# Minibinder variants against a MoaD family protein

Target, a MoaD family protein from Methanomicrobiales: MMITIRAFARFREILGSETTGEVPEGTTLAALIEEIARKNPKMKASLYDDDGTMRRYIILMQNKKRVNHSEVESIILNDGDEIALYPPVAGG

Starting binder, 93 residues: SHNYSKRELRAGERIARALIKFAKDPNITPEKAAEILAKRVAKTGIDVNVALELIIIYATKFDDKYLRTKAEFDKANEILGPLLELAKAIAKQ

Co-folded model of the target and the binder:
């Protein structure tokens, strides 16, 4: 199934503004984010604390609606989903 | 790189400065600040994703220069989440 990843601000500088990719059916939002981090060490450092938890102020959206960090493991992606990644302001 | 109009750049910067001002204001809650800013985004008439992108870019550029304490940094980021969500919700109308 096809997923669109939109990255903003400094995440856009790392990933590009939009990436469309294919993922297996049944892929969770958590698995998608983990794969982004696995492929790019700068994204891994930006998304996760050293203990493997997602950094507090990372903003995730699925189809323009904010997703709580606690929900990412329970959300199964749908074909055509748009996932948006926003960094925190400041912290550079 | 995306090309932004002068109007888009000025609107994004103005709203980002307001976000920083609210982050420093002990008398406004993050939720109220986000409501005010989301209405301002809607009033620009700019595509909401463009406006939100520029707000984050400008607010990040303002970081250590204007957000000098942990409390100010935390508040700026507590405003940002609701701001993004509310601005997108208004744009769907």
């Amino acid at each position: 199934m096809m997923i669109t990843i939109r990255a903003f601000a400094r995440f856009r500088e790392i990933l590009g503004s939009e990436t469309t990719g294919e993922v297996p059916e049944g892929t969770t939002l958590a698995a998608l984010i983990e794969e982004i981090a696995r492929k790019n060490p700068k994204m891994k450092a930006s998304l996760y604390d050293d203990d493997g938890t997602m950094r507090r102020y990372i903003i995730l959206m699925q189809n323009k609606k904010r997703v709580n960090h606690s929900e990412v493991e329970s959300i199964i992606l749908n074909d055509g989903d748009e996932i948006a990644l926003y960094p925190p302001v400041a912290g550079g | 790189s995306h090309n932004y109009s002068k109007r888009e750049l000025r609107a994004g910067e103005r709203i980002a400065r307001a976000l920083i001002k609210f982050a420093k204001d002990p008398n406004i809650t993050p939720e109220k600040a986000a409501e005010i800013l989301a209405k301002r985004v809607a009033k620009t008439g700019i595509d909401v994703n463009v406006a939100l992108e520029l707000i984050i870019i400008y607010a990040t550029k303002f970081d250590d220069k204007y957000l000098r304490t942990k409390a100010e940094f935390d508040k700026a980021n507590e405003i940002l989440g609701p701001l993004l969500e509310l601005a997108k919700a208004i744009a769907k109308q």

The target site combines hydrophobic strand residues (F8, I59, M61, Y86), loop residues such as A9 and Y57, and the tail from P87 onward. It also carries the positive charges of R12, R56, K64 and R66.

All structures and rankings here come from computation, not from measurements of binding. Each step mutates the template, the best binder so far, and its mutations are carried forward only where stated.

## Binder helices 3 and 4

Step 1, A59F/F73M/A76F/E78Y, ranks lower than the starting binder. It puts aromatic rings at new positions on both helices, but neither design is placed reliably on the target, so contacts cannot explain the difference.

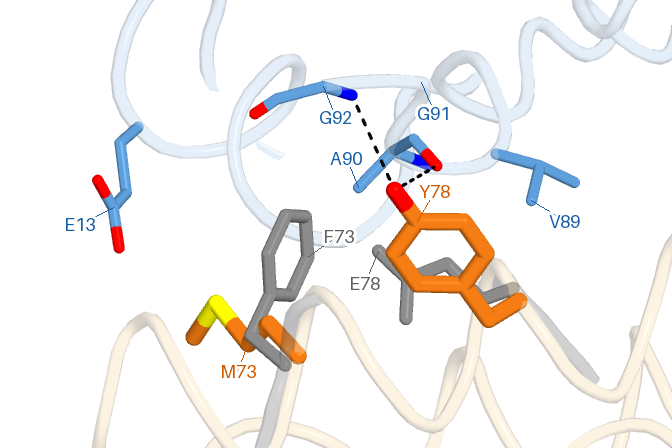
F73M/E78Y near target E13 and V89–G92, with the old binder laid onto the new pose, old side chains gray, new ones orange and target residues blue. Dashes in these pictures mark polar contacts in a single prediction; the text counts only contacts that most of the models share.

Step 2, E53L/D74N/L84Y/E85Y, is predicted to impair binding. Three acids disappear from the two helices, and the binding mode is again too uncertain to interpret.

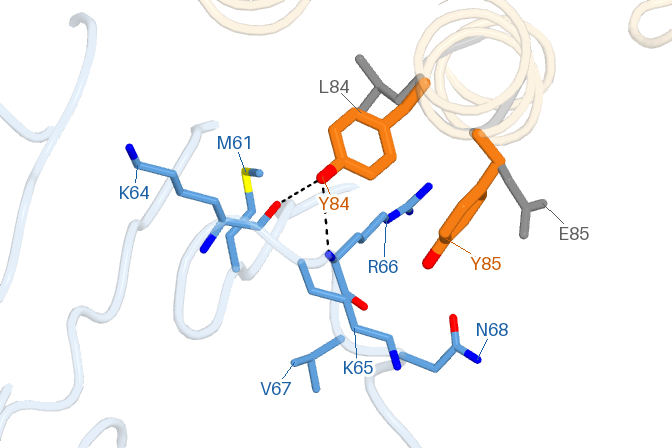
L84Y/E85Y near target M61 and K64–N68, with the old binder laid onto the new pose.

With K88V/K92S in step 3, predicted affinity is far higher, and this becomes the template. The binder now has a defined position: on helix 4, V88 rests against target M61 and K64, while S92 grazes that lysine. Removing two positive charges may relieve repulsion, and valine offers the methionine a nonpolar partner, though neither mutation is tested alone.

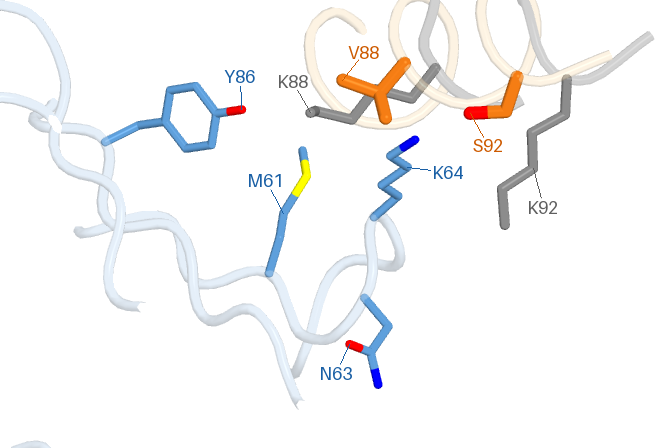
K88V/K92S beside target M61, K64 and Y86.

## Target R12, Y57 and the tail

Step 4, E53D/D63S on helix 3, ranks higher and is carried forward. The shorter D53 gives up some packing but keeps the salt bridge to target R12 and the hydrogen bond to the target A9 backbone. S63 only brushes the tail, losing aspartate's bond to target G91, while binder E78 gains one to target Y57. Shorter side chains may let the helices sit better.

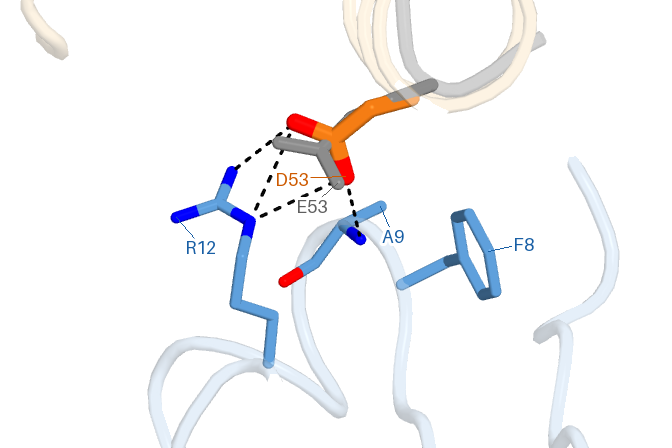
E53D beside target F8, A9 and R12.

S63D/D74Y, step 5, ranks lower. D63 regains its bond to the target G91 backbone, while Y74 still touches target Y57 but loses aspartate's hydrogen bond to it. Together with step 4, this suggests serine suits position 63 better than aspartate, although both comparisons include another mutation.

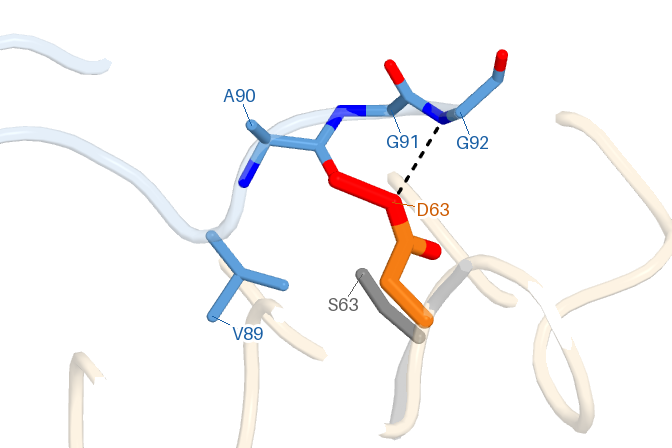
S63D beside target V89–G92.

In step 6, F73Y/E78K leaves predicted affinity about the same. Y73 extends the ring's contact from target A90 to G91 and G92. K78 loses glutamate's bonds to target Y57 and R56 and brings a positive charge near that arginine. The gain and loss may cancel.

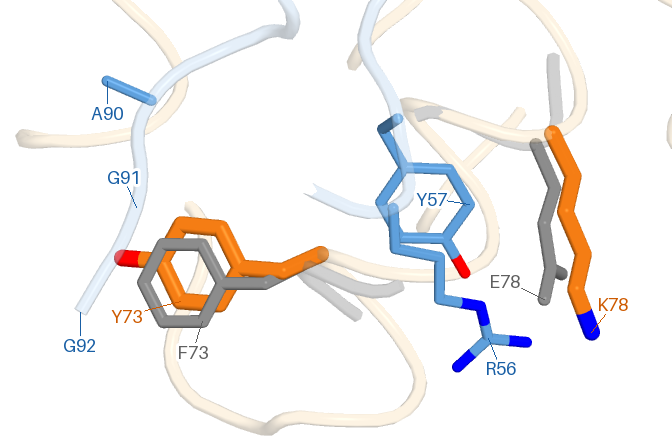
F73Y/E78K with target R56, Y57 and A90–G92.

## Where the target strands meet the tail

Step 7, I56A/L80Y/L84E/E85P, ranks far lower, with no dependable placement. In the template, I56, L80 and L84 together cover target A9, I59 and Y86–V89. Shrinking one, enlarging another and charging the third probably disrupts this hydrophobic patch.

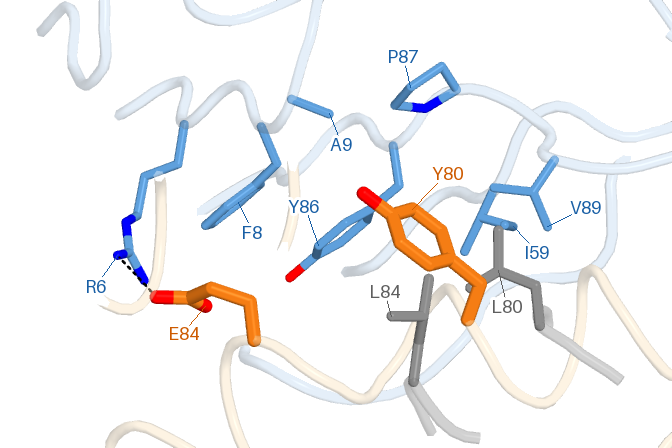
L80Y/L84E near target I59, Y86, P87 and V89.

T60N/E85P in step 8 ranks level with the template. N60 trades threonine's hydrogen bond to the target V89 backbone for bonds to target P88 and A90. P85 keeps contact with target R66 and adds M61, while binder E78 loses its partners. Proline's apparent tolerance here points to the other mutations as the trouble in step 7.

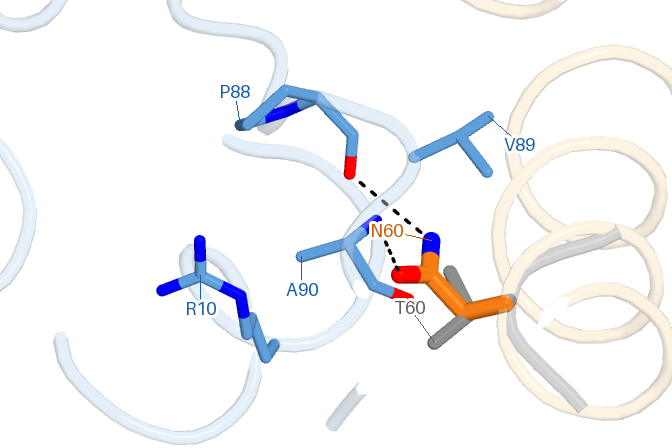
T60N beside target R10 and P88–A90.

Step 9, D53M/L80W/G81S/E85Q, is predicted to impair binding severely. W80 and Q85 add hydrogen bonds to target P87 and R66, and S81 leans on target I59. Methionine, however, cannot keep aspartate's polar links to target A9 and R12, and binder I56 and I57 lose some packing. These helix 3 losses plausibly outweigh the new contacts.

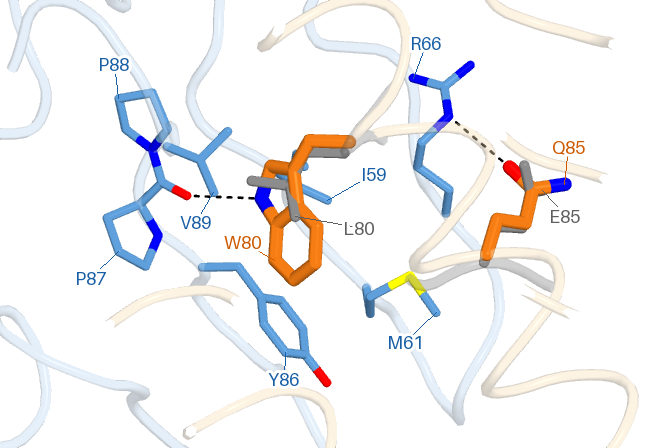
L80W/E85Q with target I59, R66, P87 and V89.

For step 10, D64K/F73Y/L80E/L84V, predicted affinity is higher, and all four mutations enter the template. E80 retains leucine's contacts with target I59, P88 and V89 and adds a hydrogen bond to the V89 backbone: glutamate can pack with its stem and bond with its tip. V84 reaches target M61 as well as I59 and Y86. Y73 stays on target A90, and binder residue 64 has no persistent contact before or after. The gains seem to outweigh lost bonds from binder D74 and E78, but no single mutation can be credited.

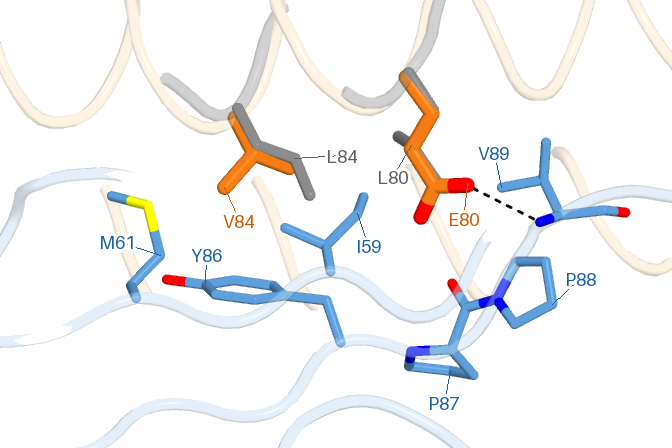
L80E/L84V against target I59, M61 and Y86–V89.

Step 11, I56T/P82I/V84K/E85L, ranks far lower, and the complex becomes uncertain. The template's P82 and E85 contact only target R66, whereas I56 lies against target A9, Y86, P87 and V89, and V84 against the strands. A hydroxyl and a charge probably suit those two nonpolar sites poorly.

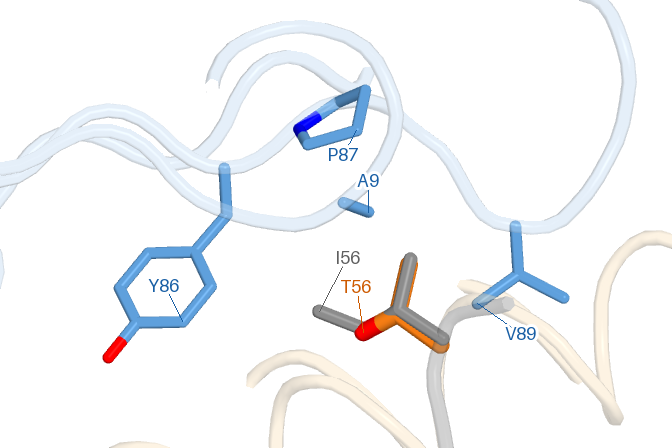
I56T near target A9, Y86, P87 and V89.

## Target F8, A9 and neighbouring surfaces

With N49M/D74L in step 12, predicted affinity is much lower. Binder N49 sits against target F8 and D74 skims target Y57 in the template, but the variant has no reliable placement. These modest contacts do not explain so large a drop.

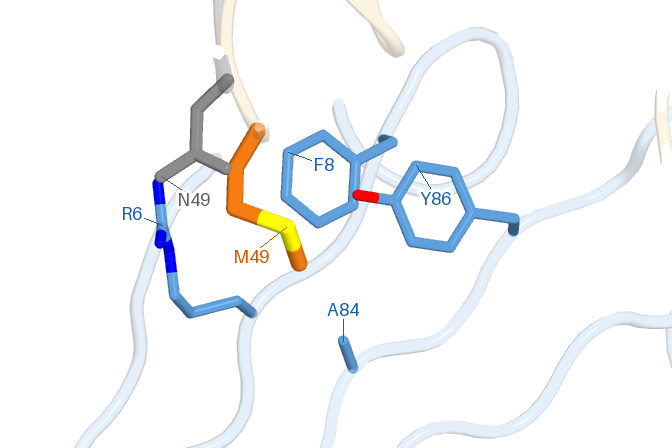
N49M near target R6, F8 and Y86.

Step 13, D53Y/E78Y/E85V/V88M, is predicted to impair binding greatly and leaves no clear binding mode. It removes acids facing target R12, Y57 and R66 and lengthens the side chain against target M61. Lost charge pairing is one likely cause.

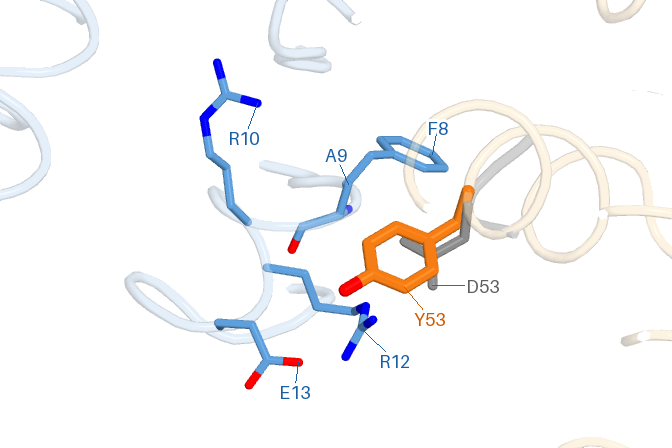
D53Y near target F8–R10 and R12, with the variant laid onto the template's pose.

I56L/S63T/P82V/V84E, step 14, ranks lower. L56 touches target F8 and A9 but loses Y86, P87 and V89, and E84 keeps only target Y86. T63 preserves the hydrogen bond that the template's serine now makes to the tail, and V82 stays peripheral. Thinner hydrophobic packing at 56 and 84 is the likeliest explanation.

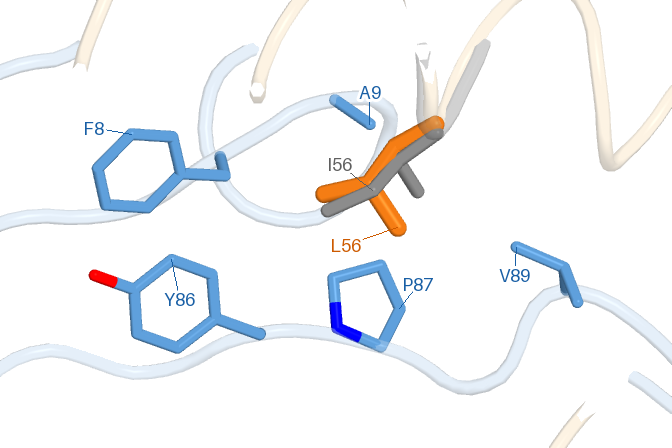
I56L with target F8, A9, Y86, P87 and V89.

Step 15, D53Y/G81Y, ranks far lower, and the binder's position is unresolved. Tyrosine cannot replace aspartate's salt bridge to target R12. A ring at binder position 81, where glycine just reaches target I59 and R66, may also crowd the interface.

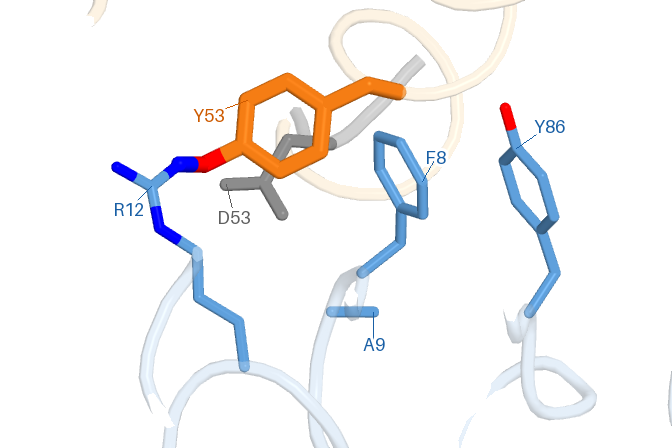
D53Y near target F8, A9 and R12.

After D53W/V84Y in step 16, predicted affinity is far lower, with no trustworthy model of the complex. Bulky rings replace both the acid at target R12 and the compact valine on the target strands, so lost charge and crowding could each contribute.

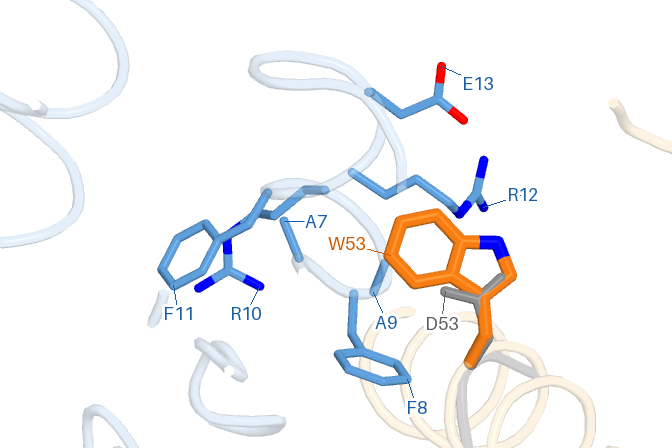
D53W near target A7–E13, with the variant laid onto the template's pose.

Step 17, I56A/G81P/V84A/E85D, ranks much lower and cannot be placed with confidence. The alanines probably leave too little side chain to cover target Y86 and its neighbours. Proline may distort helix 4, and D85 shortens the acid that faces target R66.

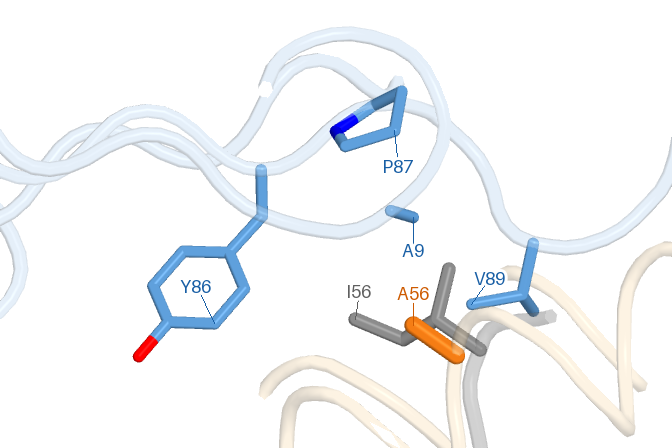
I56A near target A9, Y86, P87 and V89.

## The whole interface

The best design overall comes from step 10. It carries E53D/D63S/D64K/F73Y/L80E/L84V/K88V/K92S, ranks far higher than the start and has a confidently predicted interface.

Final binder: SHNYSKRELRAGERIARALIKFAKDPNITPEKAAEILAKRVAKTGIDVNVALDLIIIYATKFSKKYLRTKAEYDKANEIEGPLVELAVAIASQ

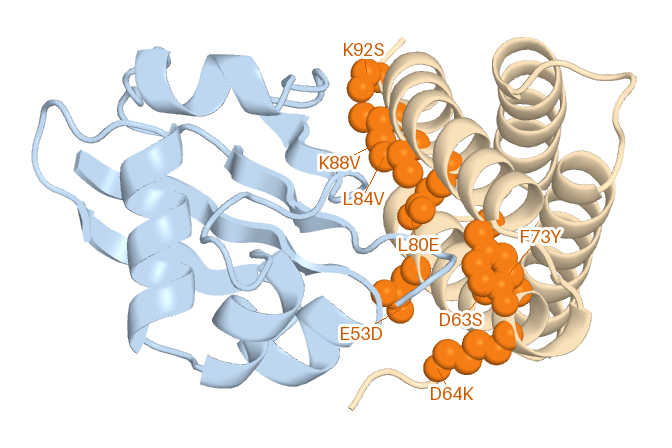
The final complex, with the target pale blue, the binder pale orange and side chains that differ from the start as orange spheres.

The predictions favor compact, branched hydrophobic residues on the binder: I56 between target A9 and the tail, V84 on target I59, M61 and Y86, and V88 beside target M61 and K64. Around these, they favor a short acid at 53 for target R12 and the A9 backbone, and polar side chains (S63, N77, E80) that hydrogen bond to the tail's backbone. Binder positions 60, 73 and 85 appear more tolerant.

Because mutations come in groups, the cautions are inferences. The predictions argue against keeping lysines at 88 and 92, removing the acid at 53, replacing isoleucine at 56, putting large rings at 80 or 81, and making 84 charged, aromatic or as small as alanine.